The target was a diguanylate cyclase from Nitrobacteraceae, or possibly one domain of it: MLRDVTQRKLMQDELTALNGRLSQLATTDGLTELANRRTFDTFLRREYERHADISVLLLDIDYFKGYNDSMGHQAGDECLKRVAAVVAAATVNTAALSARYGGEEFAIILPGETEAEALIVAEAVRLGVRALKIPNAAARGYLSVSIGVSDRDARTPNEATLVGEADLALYEAKRQGRDRVVAYSALPHEYFDNGLIQHG

The starting design was an 88-residue minibinder: MSKSLERLLERAESIKDAFLKFVKEGPDDLSKEDVEEIVDGISNFTDKLEDLIENSESPEDFVEAFNESDFGYSDDQLIKIYNKLKGD

Predicted starting complex, target first:
Amino acid sequence: MLRDVTQRKLMQDELTALNGRLSQLATTDGLTELANRRTFDTFLRREYERHADISVLLLDIDYFKGYNDSMGHQAGDECLKRVAAVVAAATVNTAALSARYGGEEFAIILPGETEAEALIVAEAVRLGVRALKIPNAAARGYLSVSIGVSDRDARTPNEATLVGEADLALYEAKRQGRDRVVAYSALPHEYFDNGLIQHG
Amino acid sequence: MSKSLERLLERAESIKDAFLKFVKEGPDDLSKEDVEEIVDGISNFTDKLEDLIENSESPEDFVEAFNESDFGYSDDQLIKIYNKLKGD
């Protein structure tokens, strides 16, 4: 009797642990432990339907290929983990989701938050990465990130548009010289006049 | 103080608190010194922003004064930020 109860408990604990590990593999990035791209997409789709205000940040590490080329991939992996820690800290104990969106790309979903609130989150992350003081010869200075911000407004038709708008803002942040935050709403007039945004 | 500026400053305080809690409860990837510098950076940014929003009389004055702080925003971004934060 006691041995049977103990063995059943051990098996139940192992199944719970296995299910927990499978869930983590399906939802998180193995290097950074942030949400993965799939979880980002699912979370955004759900929260977009639930909130009138919602914002997205897309982030790229500036000159990261050059950093990897000069310092090696192990240093690059450590750099990714340190940047991810800044991103996670900026969103801890909130409704936000932080994700590794690509190899050197991170993303944040801010349900129920406006552009103004998203800008301060973005600036906190940008300053946080700078404060790590990771030398990057390719940048001729310290490691930095560029950040694009979008928020839902009345004309935003769906969640995919919100991501596309953040991506355009991120592109502009890089074009302006990197190490900065750009909001989609602040894109230069040329984006709207030359057709870059007319389909997006 | 406009409502938009007030919300932004409250959000900034929340973020600073989150970083401080992250050091106590999170992974050991950020040192206490890293977090203190991040918190100081956020404070410097928001103090400058608040001061300039409250004391500038035009978007152009705001842009000129803000650019002296070397935060890397374009003039167009700064004009839109000013109008949003001043006009609430």
């Amino acid at each position: 009797m006691l041995r049977d109860v103990t063995q059943r408990k051990l098996m139940q604990d192992e199944l719970t642990a296995l299910n927990g590990r499978l869930s983590q593999l399906a939802t998180t990035d193995g290097l950074t432990e942030l949400a993965n791209r799939r979880t980002f997409d699912t979370f955004l789709r759900r929260e977009y339907e639930r909130h009138a205000d919602i914002s997205v940040l897309l982030l790229d590490i500036d000159y990261f290929k050059g950093y990897n080329d000069s310092m090696g991939h192990q240093a690059g992996d450590e750099c990714l983990k340190r940047v991810a820690a800044v991103v996670a800290a900026a969103t801890v104990n909130t409704a936000a989701l932080s994700a590794r969106y690509g190899g050197e790309e991170f993303a944040i979903i801010l349900p129920g938050e406006t552009e103004a609130e998203a800008l301060i989150v973005a600036e906190a992350v940008r300053l946080g990465v700078r404060a790590l003081k990771i030398p990057n010869a390719a940048a001729r200075g310290y490691l930095s990130v560029s950040i694009g911000v979008s928020d839902r407004d009345a004309r935003t038709p769906n969640e995919a548009t919100l991501v596309g708008e953040a991506d355009l803002a991120l592109y502009e942040a890089k074009r302006q010289g990197r190490d900065r935050v750009v909001a989609y709403s602040a894109l230069p007039h040329e984006y709207f006049d030359n057709g870059l945004i007319q389909h997006g | 103080m406009s409502k938009s500026l007030e919300r932004l400053l409250e959000r900034a305080e929340s973020i600073k608190d989150a970083f401080l809690k992250f050091v106590k409860e999170g992974p050991d990837d950020l040192s206490k010194e890293d977090v203190e510098e991040i918190v100081d950076g956020i404070s410097n940014f928001t103090d400058k922003l608040e001061d300039l929003i409250e004391n500038s009389e035009s978007p152009e004055d705001f842009v000129e004064a803000f650019n002296e702080s070397d935060f890397g925003y374009s003039d167009d971004q700064l004009i839109k930020i000013y109008n949003k934060l001043k006009g609430d």

The site lay mainly on two target helices, one presenting Ala85, Val86, Ala89 and Ala90, the other Ile120, Ala124 and Gly128. Around this nonpolar surface stood the target's charged Arg82, Glu117 and Glu123, and to one side ran a strand carrying Val181. All the structures and binding outcomes here were computed, with no measurements to back them. Each variant was built on the best design so far, which we'll call the reference, and compared with it.

The first variant was Phe19Trp/Ser74Val. Phe19, in the binder's first helix, had rested on target Val86, Ala89 and Ala90, while Ser74, in a loop, had grazed target Gln176. The pair seemed to hurt predicted binding. The binder could no longer be placed with confidence. Tryptophan may have been too bulky, but either replacement could have been responsible.

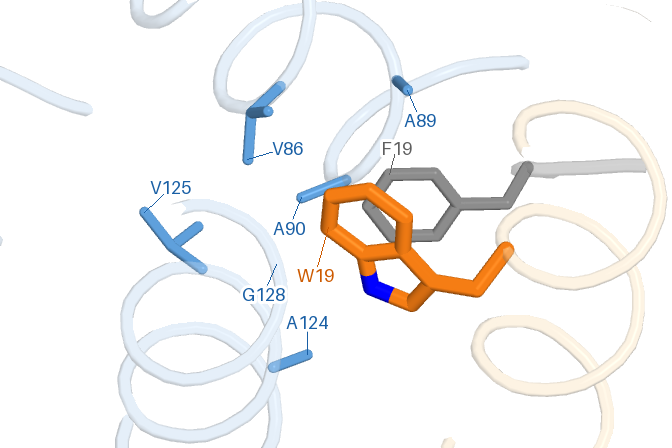
Phe19Trp is shown near target Val86, Ala89 and Ala90, with the old side chain gray, the new one orange and target residues blue. Throughout, dashed lines are the polar contacts of just the one model drawn; the text goes by what most predictions agree on, which may be fewer bonds.

Next came Ala18Leu/Ile42Gly. Ala18 had just reached target Ala89 and Val92, and Ile42, in the binder's second helix, had covered target Ala124. This combination was predicted to reduce affinity sharply, and no reliable arrangement emerged. Glycine removes a side chain and tends to destabilize helices, a plausible cause, though crowding by the leucine was also possible.

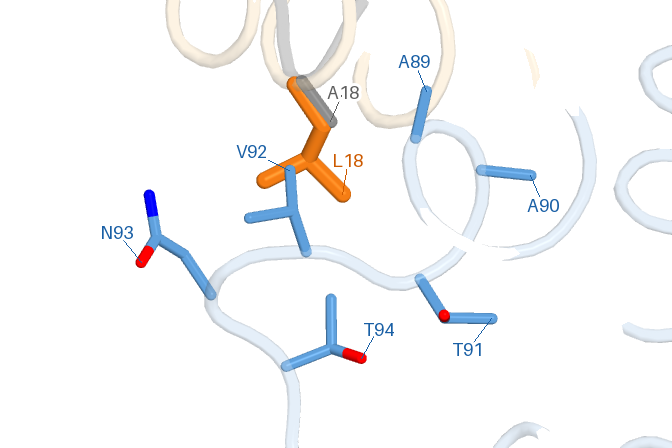
Ala18Leu is laid onto the earlier pose, beside target Ala89 and Val92.

In Ile15Gln/Phe45His, two nonpolar residues became polar. Ile15 had lain against target Ile120, Val121 and Ala124, and Phe45 against target Ile120 and Glu123. Modelled in the complex, the variant seemed to bind about as well, and the reference stayed. Gln15 still touched Ile120 and Ala124 and hydrogen-bonded to the backbone of target Ala90, whereas His45 found no lasting partner. Gains and losses may have cancelled.

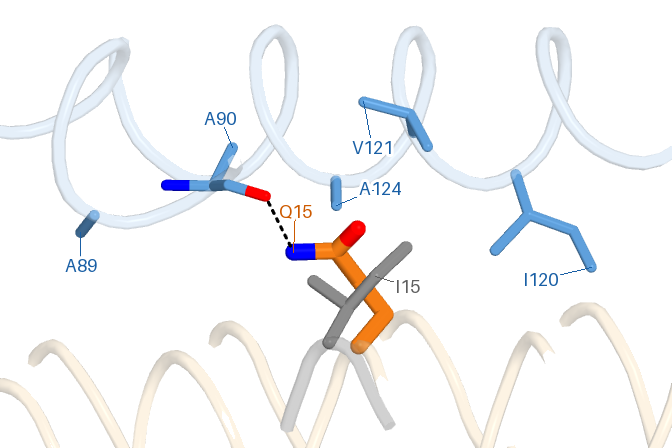
Ile15Gln is shown with target Ala90, Ile120 and Ala124.

Ile79Thr altered a residue in the binder's fourth helix that had no consistent contact with the target. Predicted engagement remained about steady, and the replacement was not kept. Threonine made no regular contact either, which probably explained the indifference.

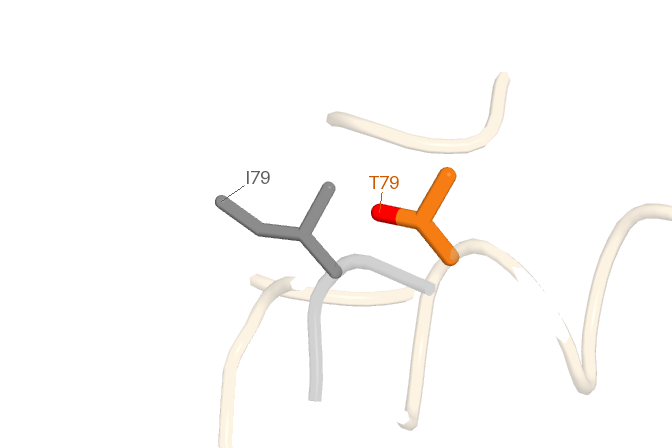
Ile79Thr is shown with no target residue near enough to draw.

Ala18Lys/Phe45Val lengthened the binder side chain beside target Ala89 and Val92 and shortened the one on Ile120 and Glu123. Together, these replacements undermined the modelled interaction. Lys18 reached target Val92 and Thr94, but Val45 only brushed Glu123 and Leu127, and binder Ala12 came away from target Ile120. Thinner packing around Ile120 was a likely cost, although neither replacement was tested alone.

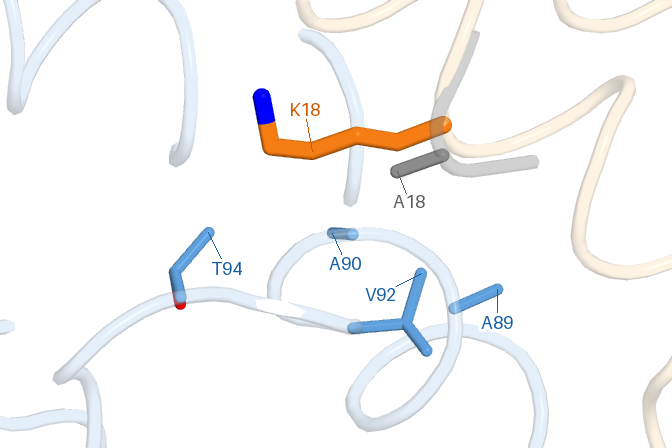
Ala18Lys appears beside target Val92 and Thr94.

Ile38Lys put a charge in the binder's second helix, where isoleucine had sat over target Gly128. It seemed to hurt predicted binding badly, leaving no dependable pose. Glycine lets a neighbouring helix approach closely, so a long, charged side chain probably lacked both room and a compensating partner there.

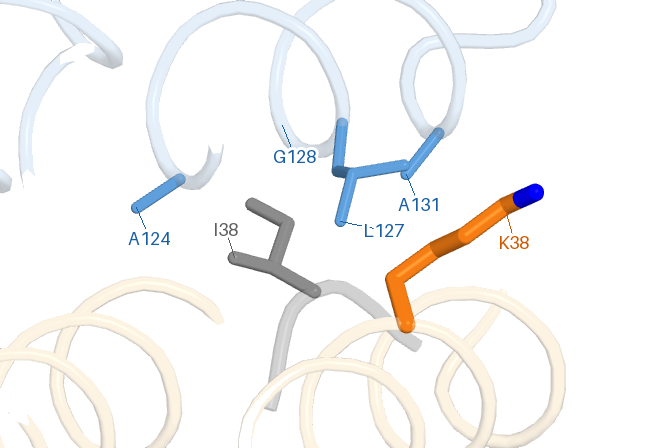
Ile38Lys is shown with target Leu127, Gly128 and Ala131.

Phe19Lys replaced the binder's ring over target Val86, Ala89 and Ala90. The computed effect was a large loss of affinity, and again the binder's placement was uncertain. Those target side chains cannot stabilize a buried charge, so lysine presumably added a penalty while giving up the ring's packing.

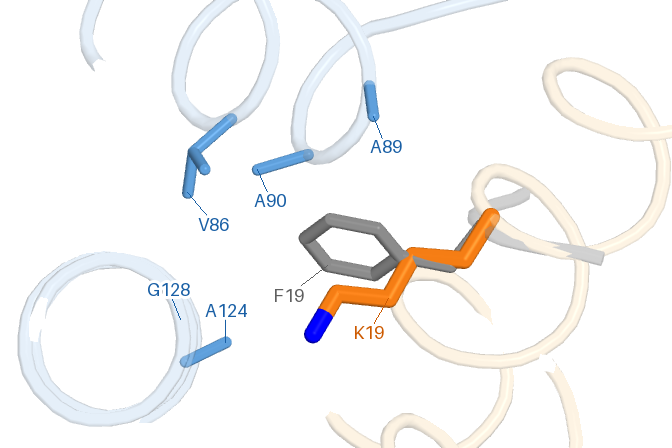
Phe19Lys is overlaid on the earlier pose, near target Val86, Ala89 and Ala90.

Ser74Ala removed a hydroxyl from the binder loop that skimmed target Gln176. In the modelled complex, this variant looked like a far stronger binder, and it became the reference. Ala74 still only skimmed Gln176, while binder Arg7 gained packing against target Glu117. The contacts did not explain so large a gain; alanine may have favored a more suitable loop shape.

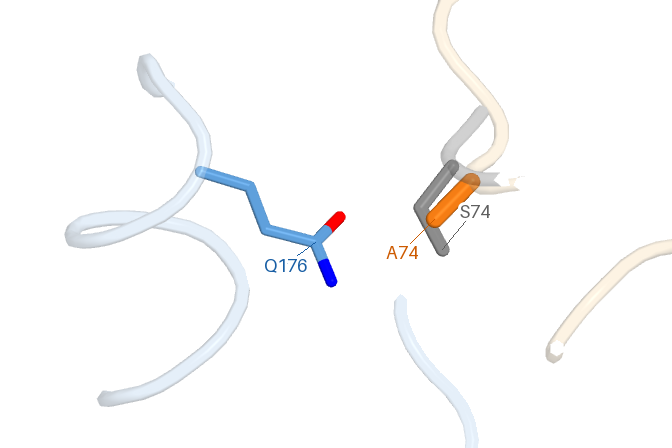
Ser74Ala is shown next to target Gln176.

With Ala74 in place, Asp76Arg reversed the charge of a fourth-helix residue that had no stable target partner. Predicted engagement faded drastically. Arg76 hydrogen-bonded to the backbone of target Asp179 but came close to target Arg126 and Arg180. The binder shifted, and its Arg11 and Ala12 left target Ile120. Repulsion among the arginines may have outweighed the new bond.

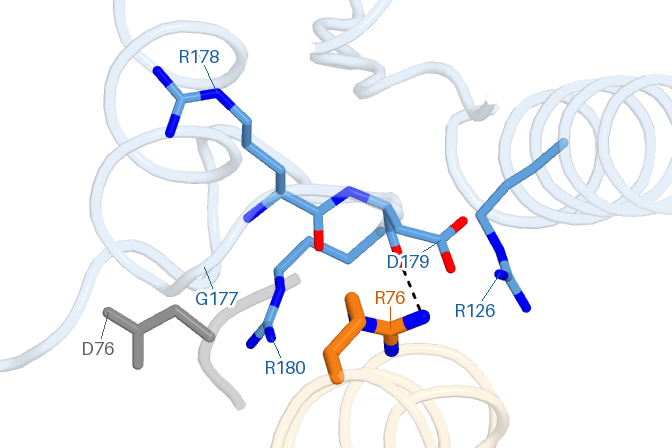
Asp76Arg is shown near target Arg126, Asp179 and Arg180, with the old binder laid onto the new pose.

Ile38Thr offered target Gly128 a smaller side chain than the isoleucine that had covered it. This reinforced the modelled interaction, and Thr38 joined Ala74 in the reference. Threonine kept the Gly128 contact, and binder Phe22 picked up packing on target Val92. A compact, branched residue perhaps let the helices settle together more comfortably.

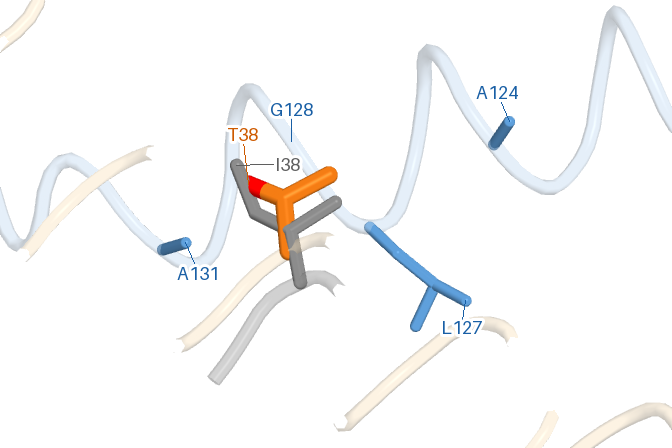
Ile38Thr appears with target Ala124, Leu127 and Gly128.

Tyr73Leu changed a binder loop residue that had touched target Leu119, Glu123 and Val181 and hydrogen-bonded to Glu123. The replacement seemed to harm predicted binding. Leucine retained only Val181, and binder Arg11 and Ala12 lost target Ile120. New polar contacts from binder Asp70 and Gly72 apparently could not make up for tyrosine's ring and hydroxyl.

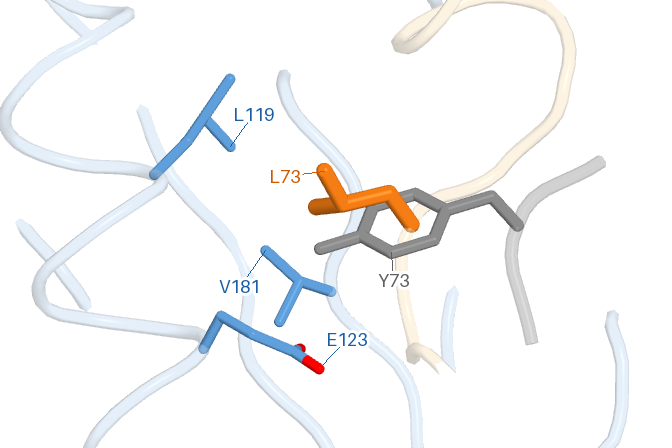
Tyr73Leu is shown with target Leu119, Glu123 and Val181.

Leu30Gln introduced an amide in the loop after the binder's first helix, where leucine had nestled against target Ala85 and Val86. It was predicted to be strongly affinity-reducing. Gln30 lost both contacts and scarcely reached target Leu132, and several first-helix contacts disappeared too. The nonpolar patch probably offered the amide nothing in exchange for shedding water.

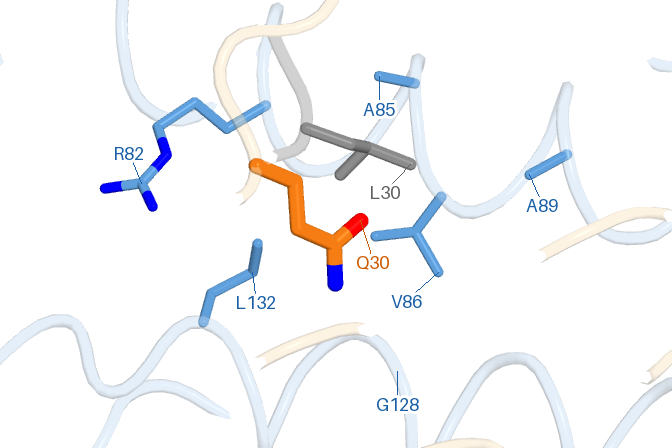
Leu30Gln is shown near target Ala85, Val86 and Leu132.

Phe45Arg placed a positive charge where the binder's ring had met target Ile120 and Glu123. As modelled, the variant was a much weaker binder. Arg45 kept both contacts and even formed a salt bridge with Glu123, but binder Arg11 and Ala12 lost their hold on Ile120. The charge pair may have come at the expense of the surrounding fit.

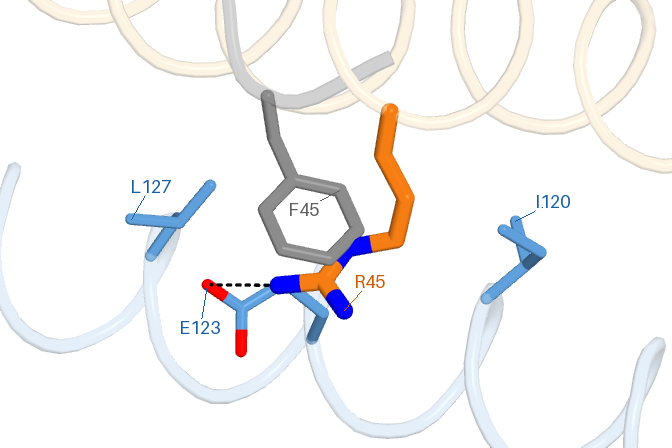
Phe45Arg appears beside target Ile120, Glu123 and Leu127.

Leu30Met exchanged the binder's leucine on target Ala85 and Val86 for an unbranched nonpolar chain. Predicted engagement weakened, though less than with glutamine. Met30 held only Val86, and the salt bridge from binder Asp34 to target Arg82 was lost. This suggested that leucine's shape mattered along with its hydrophobicity.

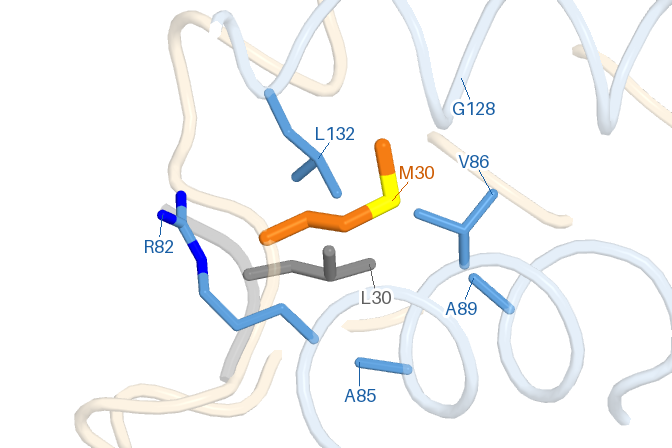
Leu30Met is shown with target Arg82, Ala85 and Val86.

Ala12Leu enlarged a first-helix residue that had sat against target Ile120. The replacement severely undermined the computed interaction. Leu12 still touched Ile120, but the binder moved, and its Arg7, Leu8 and Arg11 lost packing on target Glu117, Ala116 and Glu113, respectively. The extra bulk probably levered that end of the helix away.

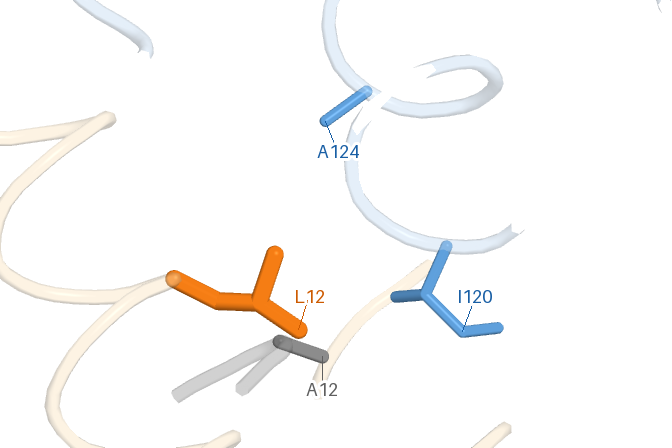
Ala12Leu is shown beside target Ile120 and Ala124.

Phe22Tyr/Gly72Val changed two separate regions of the binder. Phe22 had covered target Ala85, Ala88, Ala89 and Val92, and the Gly72 backbone had hydrogen-bonded to target Arg180. The pair seemed to help predicted binding, and both entered the reference. Tyr22 kept all those partners but Ala85, Val72 leaned on Arg180 in place of the hydrogen bond, and binder Lys21 reached target Asn93. A hydroxyl at the rim or a less flexible loop might have helped, but their contributions could not be separated.

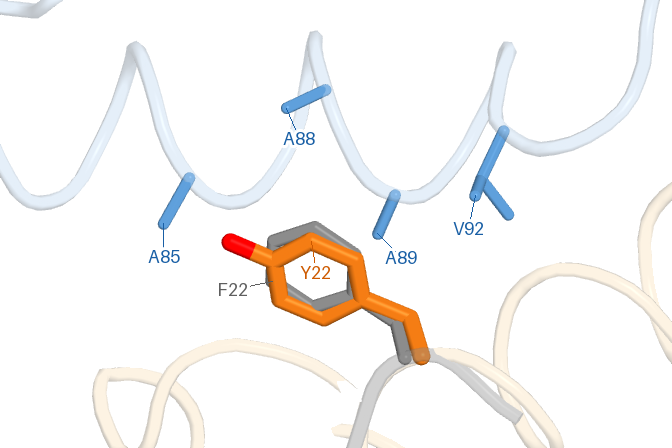
Phe22Tyr appears with target Ala85, Ala88, Ala89 and Val92.

Ile42Val trimmed one carbon from the binder residue over target Ala124. It was predicted to be roughly affinity-neutral, so the reference stood. Val42 touched both Ile120 and Ala124 on the target, while binder Leu8 and Ile15 lost Ile120. The packing seemed to have been redistributed without net benefit.

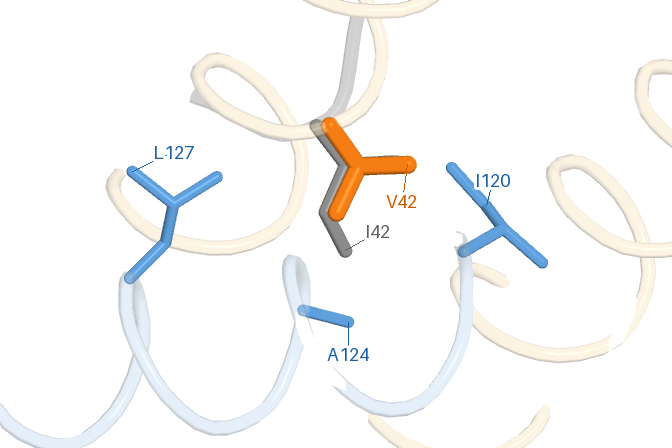
Ile42Val is shown with target Ile120, Ala124 and Leu127.

Ile15Asp/Thr38Ser replaced the binder's isoleucine on target Ile120, Val121 and Ala124 and its threonine on Gly128. Modelled with the target, this variant appeared to bind far more weakly. Asp15 kept only Ala124, and Ser38 made just glancing contacts around Gly128. A carboxylate on a nonpolar surface was probably costly, though losing threonine's methyl group may also have contributed.

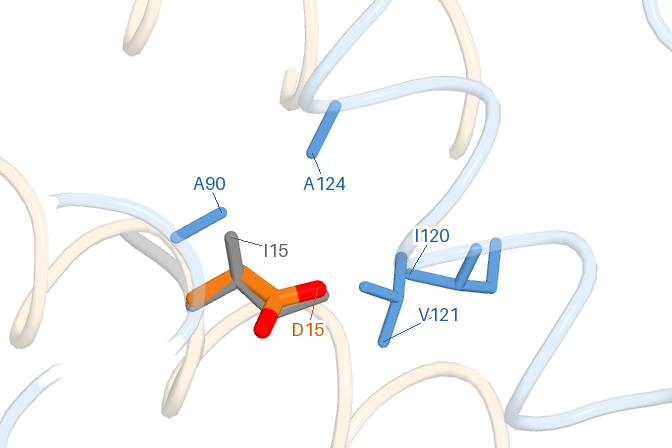
Ile15Asp is shown near target Ile120, Val121 and Ala124.

The best design overall therefore carried Phe22Tyr/Ile38Thr/Gly72Val/Ser74Ala. It had a confidently modelled interface and was predicted to bind far better than the starting design.

Here is its sequence: MSKSLERLLERAESIKDAFLKYVKEGPDDLSKEDVEETVDGISNFTDKLEDLIENSESPEDFVEAFNESDFVYADDQLIKIYNKLKGD

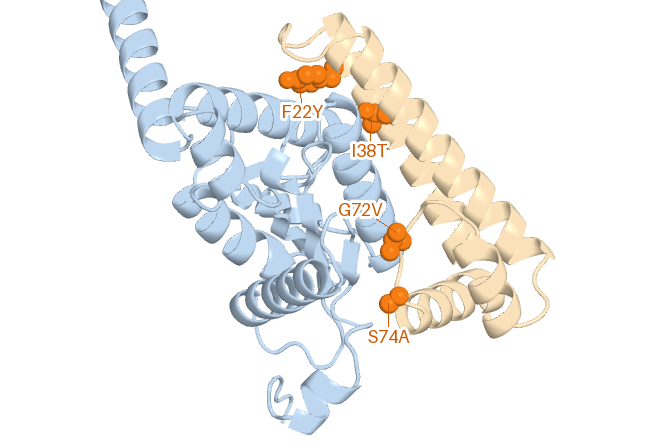
The whole final complex is shown with the target pale blue, the binder pale orange and the side chains changed from the start as orange spheres.

So what did this target want from a binder? The predictions favored closely fitted, mostly nonpolar side chains across its two helices. Over target Ala85 to Val92, that meant phenylalanine at binder position 19, an aromatic ring at 22 and leucine at 30. Along target Ile120 to Gly128, it meant a small alanine at binder position 12, isoleucine at 15, a compact threonine at 38, isoleucine or valine at 42, and phenylalanine at 45, although glutamine at 15 and histidine at 45 were tolerated together. In the binder's loop near the target strand, they favored Tyr73 bonded to target Glu123 and alanine at 74, with Val72 supported only in company with Tyr22.

The predictions argued against positive charges at binder positions 19, 38 and 45, even where a salt bridge formed, and probably against a negative one at 15. They also disfavored arginine at 76 beside the target's own arginines, an amide at 30 and bulk at 12. Many variants with weaker predicted binding loosened the first helix's contact with target Ile120, which made that packing worth checking after any replacement, however distant.